# Side-chain swaps in a minibinder against ribonuclease VapC

The target is ribonuclease VapC from an Actinomycetes bacterium.

Target sequence: MIIYVDTSVLVTLIKRESTTDPVIAYLDDLTEDQHPLVAGQLVETEMRRVANRFGIDQMAVLPVLERINVVDHTPVDFRQAGLMQSRELGTLDALHLATALRTQASALLTFDTRLERYCVMLGLPVLDVHRPRTRPNLGAYAH

Starting binder sequence: MLTPEEAFAEAERFVRENPDKFRSAELDSATGVIRIVATSGITYRIYGLGRNATALQRWLARLLRMPP

A model of the two together, with the target as the first chain:
């Protein structure tokens, strides 16, 4: 299964948050299970902007990029991103999704609710780092 | 510890050894980024990860698992 991972997930690996440890565990499990992780080159730019904004050493970005298969965006990706019919989807999220679709991602990993809503509309699965895909949800509850 | 040029030599060797899946490798000497073009047309970026040869080989091995 090819999983596209966006910047909202990856940045937790350079700017520690409550989701950081669940993200690390989830990505490690996917890699161990031989599921390729993919992201477009935009993730490098976005993470370096975050590092700059918060005074984080630029060298912190490299180990995150080592976890995934980073691919170039193409002119087709930019055009397809512009054509997406969603009034709320931002330009950068649309570009992520266009690249995910071109690379034949079977699922997306994102914390961005606008991107998640559009993926649900398209029928593209969105994974949750707190809920394993193959396990019964033994703690099933309304949040 | 590998330089960008040493890592590029490994990437070129990797491409030559796997011609059914990969078309070419290119080094951007200004940034140290290596680009590997798959036969599918997907271009993969390697961000100066050549701190040692084992890490680079592990990354290249993962790339082989991408579908064509």
């Amino acid at each position: 299964m090819i999983i596209y991972v966006d910047t909202s997930v990856l940045v937790t690996l350079i700017k520690r948050e409550s989701t950081t440890d669940p993200v690390i565990a989830y990505l490690d499990d996917l890699t161990e299970d031989q599921h390729p992780l993919v992201a477009g080159q935009l993730v490098e730019t976005e993470m370096r902007r975050v590092a700059n904004r918060f005074g984080i050493d630029q060298m912190a970005v490299l180990p995150v990029l080592e976890r995934i298969n980073v691919v170039d965006h193409t002119p087709v990706d930019f055009r397809q991103a512009g054509l997406m019919q969603s009034r709320e989807l931002g330009t950068l999220d649309a570009l992520h999704l266009a690249t995910a679709l071109r690379t034949q991602a079977s699922a997306l990993l994102t914390f961005d609710t606008r991107l998640e809503r559009y993926c649900v509309m398209l029928g593209l699965p969105v994974l949750d780092v707190h809920r394993p895909r193959t396990r019964p949800n033994l703690g099933a509850y309304a949040h | 510890m590998l330089t960008p040029e040493e890592a590029f030599a490994e990437a070129e060797r990797f491409v030559r050894e796997n011609p059914d899946k990969f078309r070419s490798a290119e080094l951007d000497s200004a940034t140290g980024v290596i680009r590997i073009v798959a036969t599918s047309g997907i271009t993969y970026r390697i961000y100066g990860l050549g701190r040692n040869a084992t890490a680079l080989q592990r990354w290249l091995a993962r790339l082989l698992r991408m579908p064509p």

All structures and binding outcomes here are computed predictions, and none has been measured.

Design 1. With Tyr47 to Arg and Arg65 to Lys, the binder is predicted to perform far worse than the starting design. Originally, Tyr47 on the binder's third strand hydrogen-bonds to target Glu44 and packs against target Leu65 and Val70, while Arg65 on its second helix hydrogen-bonds to target Gln34. The variant has no reliable pose. Arginine may be a poor substitute for a ring on this partly hydrophobic patch, but the swaps are not separated. The starting design remains the current lead.

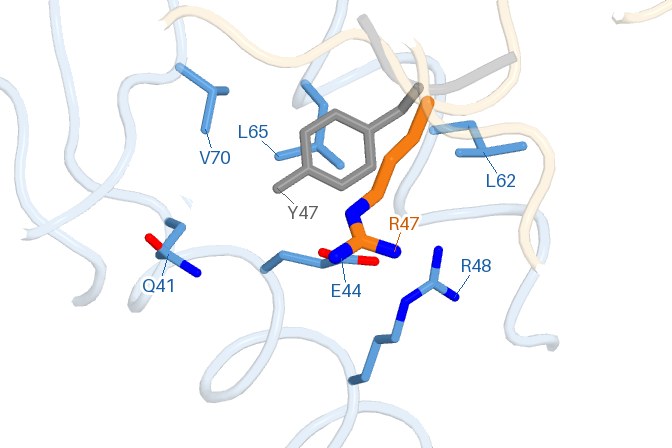
Tyr47 to Arg, laid onto the earlier pose near target Glu44, Leu65 and Val70, with the old side chain gray, the new one orange and target residues blue. Only one of the repeated predictions is pictured each time, with dashes for its possible hydrogen bonds; the text follows the consensus of the predictions, so the two can differ.

Design 2. Swapping Arg35 to Val and Arg45 to Lys greatly reduces predicted affinity. Both arginines, on neighboring binder strands, form salt bridges with target Asp72, and the variant cannot be placed with confidence. Valine cannot pair with an acid, so weaker charge pairing is a plausible cause. Neither swap is kept.

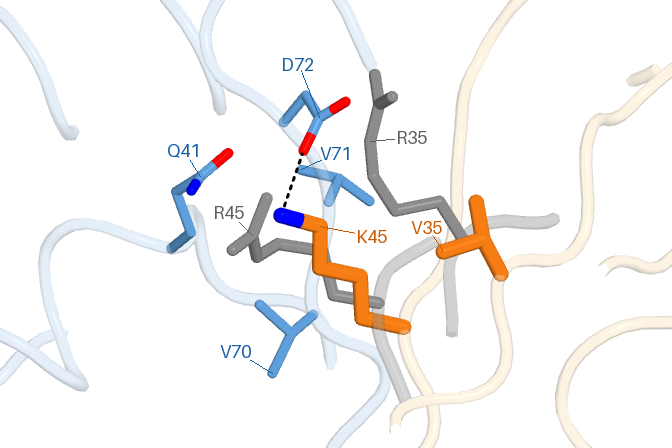
Arg35 to Val and Arg45 to Lys, with target Gln41, Val70, Val71 and Asp72.

Design 3. Carrying Arg45 to Val and Arg62 to Lys, the binder is predicted to grip the target far more tightly. Val45 gives up the Asp72 salt bridge, keeps the backbone hydrogen bond to target Val70, and packs on Val70 and Gln41. Lys62, in the binder's second helix, still bonds to the backbone of target Glu66 and adds packing on Ile68. Binder Tyr47 also gains a hydrogen bond to Gln41, and binder Trp59 reaches target Leu65. Valine's preference for strands may help, although the credit belongs to the pair. This becomes the current lead.

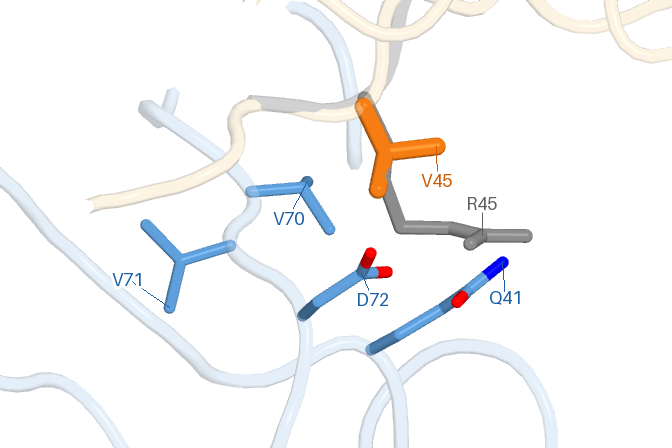
Arg45 to Val, with target Gln41, Val70, Val71 and Asp72.

Design 4. Together, Ile42 to Leu and Lys62 to Tyr severely compromise predicted affinity. In the current lead, binder Ile42 rests on target Val71 and Thr103, and Lys62 reaches the backbone of target Glu66. No dependable pose emerges for the variant. Leucine branches differently and tyrosine replaces a flexible cation with a bulky ring, so either could disturb the fit. Both are discarded.

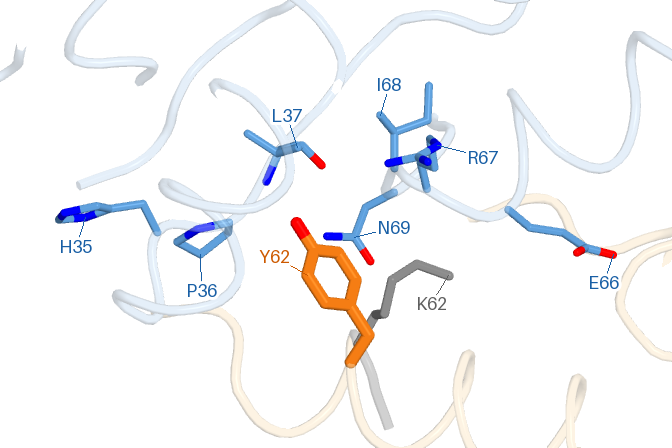
Lys62 to Tyr, laid onto the earlier pose near target Glu66, Arg67, Ile68 and Asn69.

Design 5. The form with Val45 to Asn and Arg65 to Asn is predicted to perform worse than the current lead. Asn45 adds hydrogen bonds to target Asp72 and the Val70 backbone but stops packing on Gln41. Asn65 only grazes target Gln34 and Pro36, losing arginine's hydrogen bond to Gln34. Binder Tyr47 also loses its bond to Gln41, and binder Arg51 its salt bridge to target Glu66. The new polar contacts apparently do not offset these losses, and the lead stands.

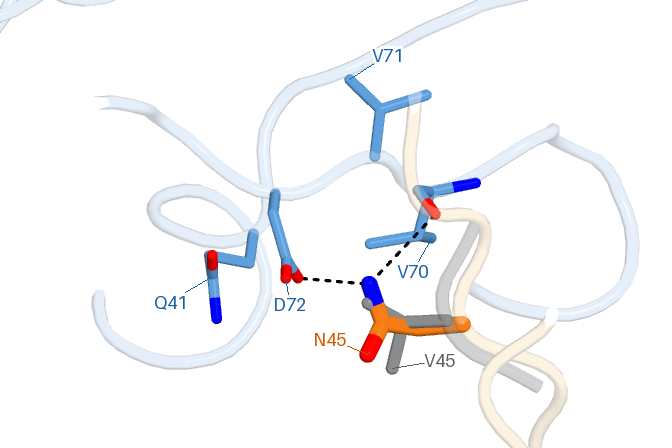
Val45 to Asn, with target Gln41, Val70, Val71 and Asp72.

Design 6. The Thr43 to Val swap sharply reduces predicted affinity and is dropped. On the binder's third strand, both residues pack on target Asp72 and share a backbone hydrogen bond with it, so the contacts do not explain the loss. Since they have nearly the same shape, threonine's hydroxyl may simply be a better neighbor for the acid than a methyl group.

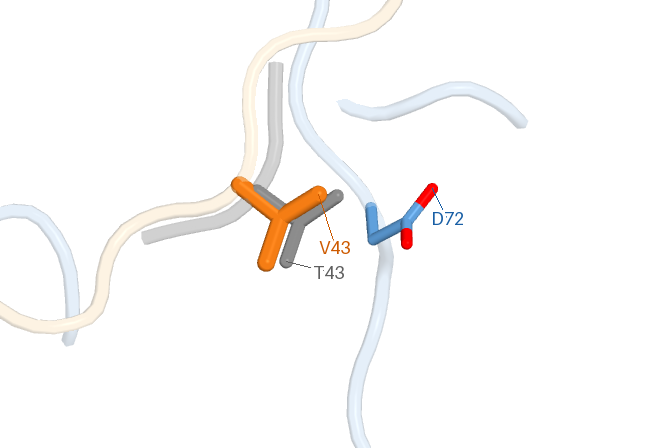
Thr43 to Val, with target Asp72.

Design 7. The Pro67 to Met form is predicted to grip the target much less tightly. Pro67, in the binder's tail, packs on target Ile2, whereas methionine finds no stable partner. Binder Met66 also loses Ile2, and binder Arg65 its bond to target Gln34. Proline's rigid ring probably holds this stretch in place, and it is retained.

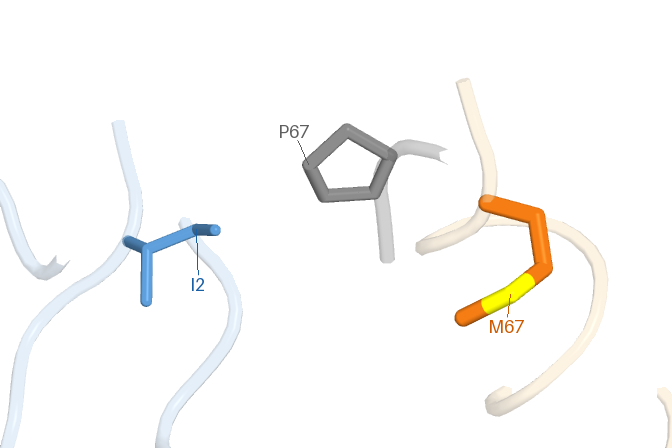
Pro67 to Met, with target Ile2.

Design 8. Combining Tyr47 to Phe with Lys62 to Arg heavily compromises predicted affinity. Phe47 still packs on target Leu65 and Val70, but it loses target Leu62 and, lacking a hydroxyl, the hydrogen bonds to Gln41 and Glu44. Arg62 keeps the bond to the target Glu66 backbone but leaves Ile68. Binder Trp59 loses target Leu65, while binder Val45 and Arg51 gain some packing. Either swap could be responsible, and neither is adopted.

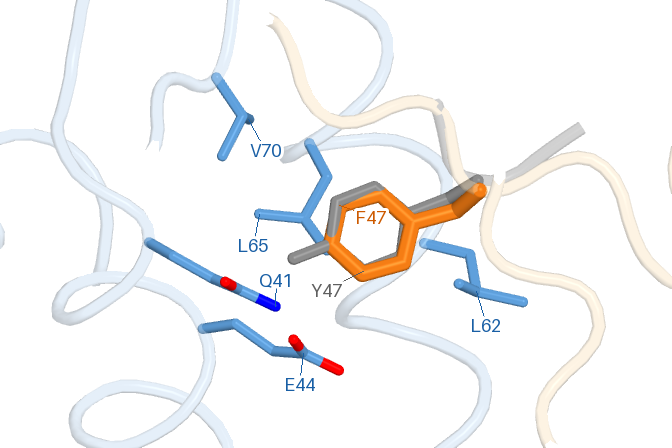
Tyr47 to Phe, with target Gln41, Glu44, Leu62, Leu65 and Val70.

Design 9. The Pro67 to His form is predicted to perform far worse than the current lead. Where proline sits against target Ile2, histidine leaves the binder without a credible pose. A hydrophobic and a polar replacement have now both fared badly, which suggests that proline's shape and backbone constraint matter. Pro67 stays.

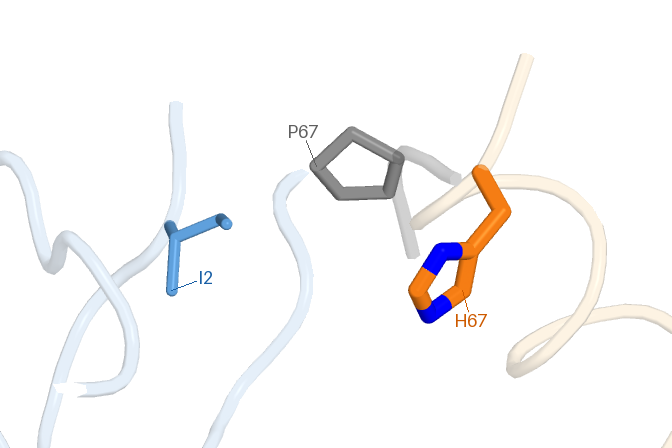
Pro67 to His, with target Ile2.

Design 10. The Trp59 to Gln swap enhances predicted affinity. Tryptophan, on the binder's second helix, packs on target Leu65 and Glu66, while glutamine touches only Glu66. Binder Tyr47 also loses its hydrogen bond to target Gln41. These losses do not account for an improvement, though a smaller, polar side chain may sit more comfortably beside the acidic Glu66. This design becomes the current lead.

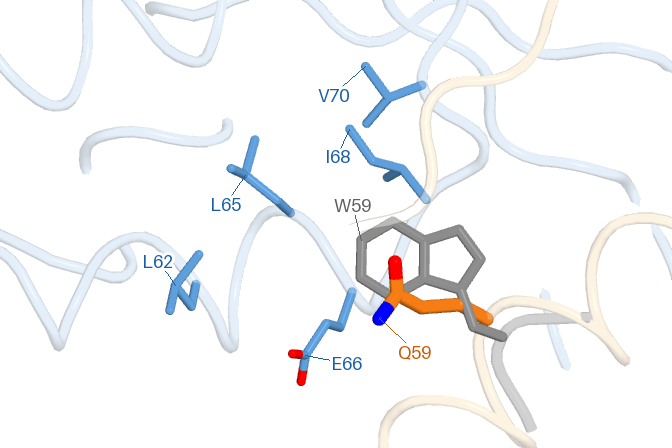
Trp59 to Gln, with target Leu62, Leu65 and Glu66.

Design 11. The Tyr47 to Met form is predicted to grip the target less tightly. Tyrosine hydrogen-bonds to target Glu44 and lies against target Leu62, Leu65 and Val70, but methionine retains only packing on Glu44. This lone swap suggests that the site needs the broad ring, its polar tip, or both. Tyr47 is kept.

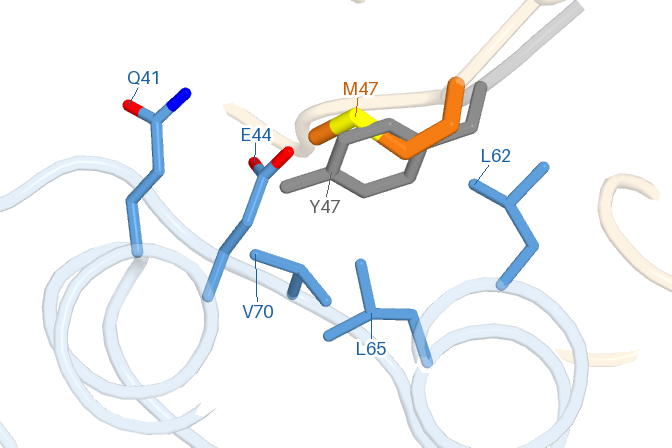
Tyr47 to Met, with target Glu44, Leu62, Leu65 and Val70.

Design 12. The Arg65 to Leu swap leaves predicted affinity about the same. In the current lead, binder Arg65 only brushes target Pro36, whereas leucine packs on both Gln34 and Pro36. The added contact brings no clear benefit, suggesting a tolerant position, and the lead is unchanged.

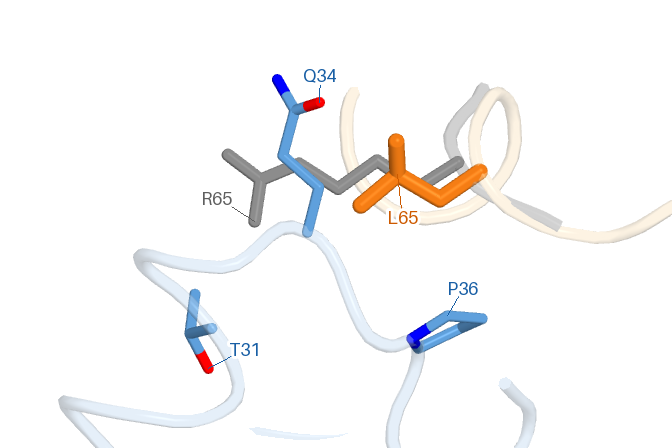
Arg65 to Leu, with target Thr31, Gln34 and Pro36.

Design 13. With Val45 to Ala and Tyr47 to Met, the binder is predicted to perform far worse than the current lead. Ala45 keeps the backbone bond to target Val70 but no longer packs on it. Met47 touches target Gln41 and Glu44, again missing tyrosine's hydrogen bond and hydrophobic partners. The drop exceeds that for Met47 alone, implying that valine's bulk contributes. Neither swap is carried forward.

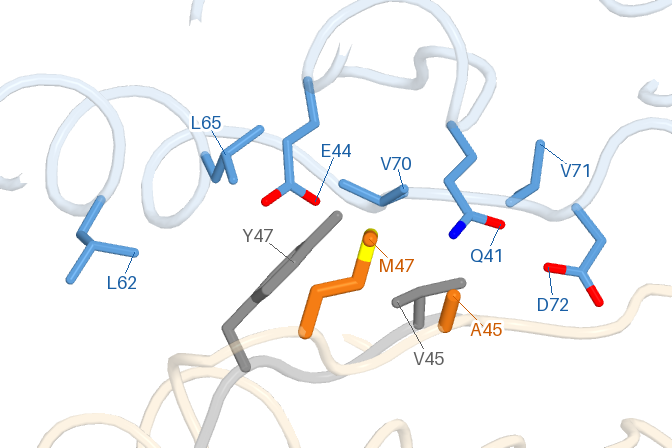
Val45 to Ala and Tyr47 to Met, with target Gln41, Glu44, Leu65 and Val70.

Design 14. Swapping Tyr44 to Trp and Arg65 to Lys is roughly neutral for predicted affinity. On the binder's third strand, Trp44 keeps tyrosine's packing on target Asn69 and Val71 and extends to Val38 and Val70. Lys65, like the arginine, makes only glancing contact. Binder Tyr47 regains its bond to target Gln41, and binder Leu63 gains a backbone hydrogen bond to Asn69. The larger ring appears to fit without clear advantage, so the lead stays. The tolerance of Lys65 here also points to Arg47 as the likelier problem in Design 1.

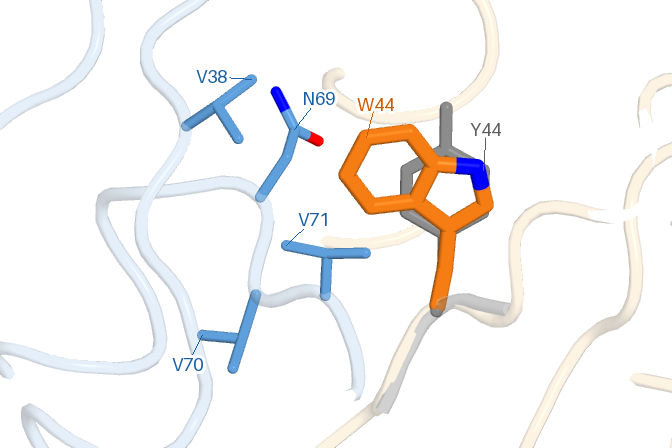
Tyr44 to Trp, with target Val38, Asn69, Val70 and Val71.

Design 15. The Gly48 to Tyr form is predicted to grip the target more tightly. Neither residue makes lasting contact with the target, so the contacts leave the gain unexplained. Replacing a flexible glycine may steady the binder loop that follows Tyr47. This design becomes the current lead.

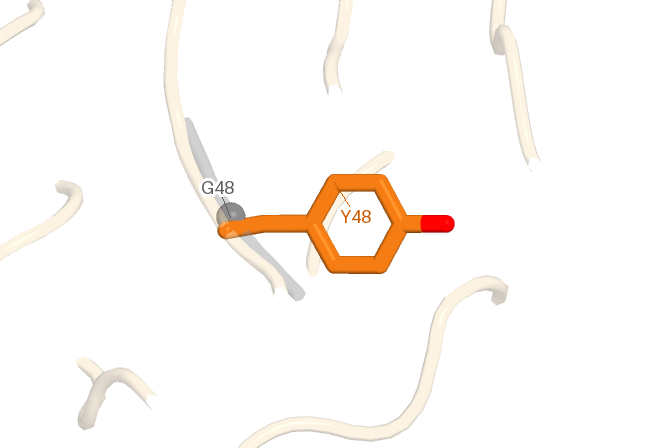
Gly48 to Tyr, with no target residue close enough to be drawn.

Design 16. The Arg35 to Ser swap severely compromises predicted affinity. The salt bridge to target Asp72 disappears, and serine makes no steady contact in its place. Binder Arg51 and Gln59 lose packing on target Leu62 and Glu66, respectively, while binder Lys62 and Leu63 pick up contacts. The result supports an important role for the salt bridge, consistent with Design 2, and Arg35 stays.

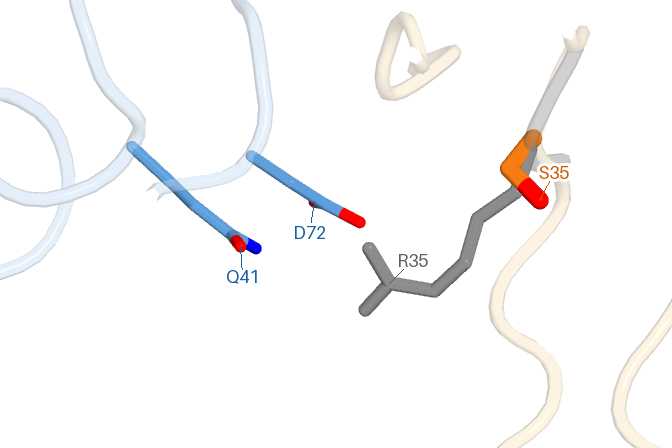
Arg35 to Ser, with target Gln41 and Asp72.

Design 17. The form with Tyr44 to Lys and Arg65 to Lys is predicted to perform far worse than the current lead. Binder Tyr44 packs on target Asn69 and Val71, and Arg65 in this lead bonds to target Gln34, but the variant yields no trustworthy pose. Because Lys65 is tolerated in Design 14, the likelier cause is trading the ring at position 44 for a charged chain beside a valine. Both swaps are dropped.

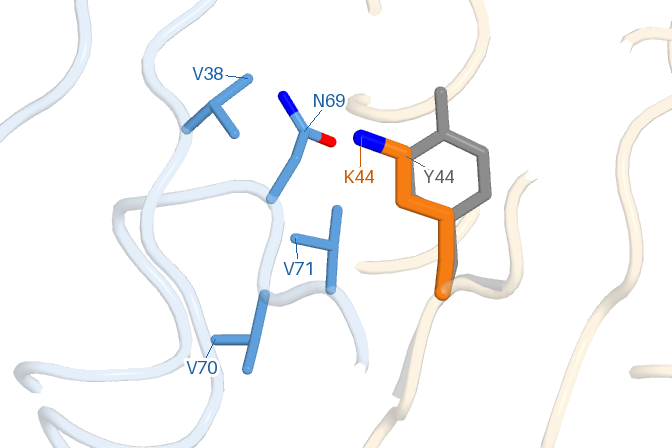
Tyr44 to Lys, laid onto the earlier pose near target Val38, Asn69, Val70 and Val71.

The best binder overall is Design 15, which carries Arg45 to Val, Gly48 to Tyr, Trp59 to Gln and Arg62 to Lys. It is predicted to bind far better than the starting design, with a confidently modelled interface.

Final binder sequence: MLTPEEAFAEAERFVRENPDKFRSAELDSATGVIRIVATSGITYVIYYLGRNATALQRQLAKLLRMPP

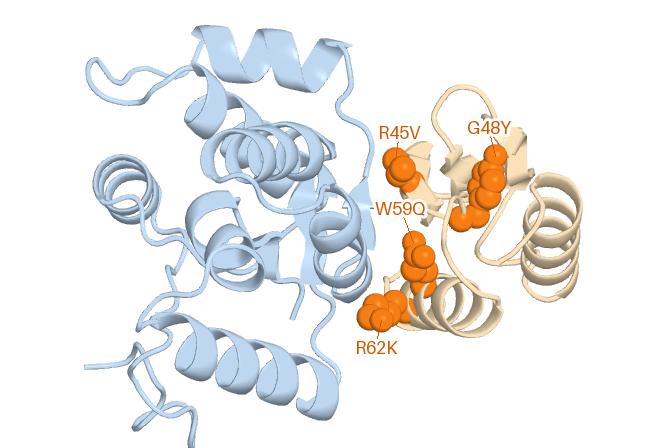
The final complex, with the target pale blue, the binder pale orange and side chains that differ from the start as orange spheres.

For this target, the predictions favor a binder strand that pairs through its backbone with target Val70 and Asp72. Near Asp72, they favor binder Arg35 for its salt bridge and polar Thr43 over valine. Along that strand, they favor an aromatic ring at position 44 against target Asn69 and Val71, a compact valine at 45, and tyrosine at 47, which bonds to target Glu44 while covering target Leu62, Leu65 and Val70. Binder Ile42 packs on target Val71 and Thr103, though it is never varied alone.

Around target Glu66, the favored binder offers polar or basic side chains in Arg51, Gln59 and Lys62. Its tail rests on target Ile2 through Met66 and a rigid Pro67. Binder position 65 appears tolerant, and tyrosine is preferred to glycine at 48 despite making no steady contact. The predictions argue against removing Arg35, replacing Thr43, Tyr47 or Pro67, shrinking Val45, or putting a charge at position 44. Added contacts alone do not reliably improve predicted binding.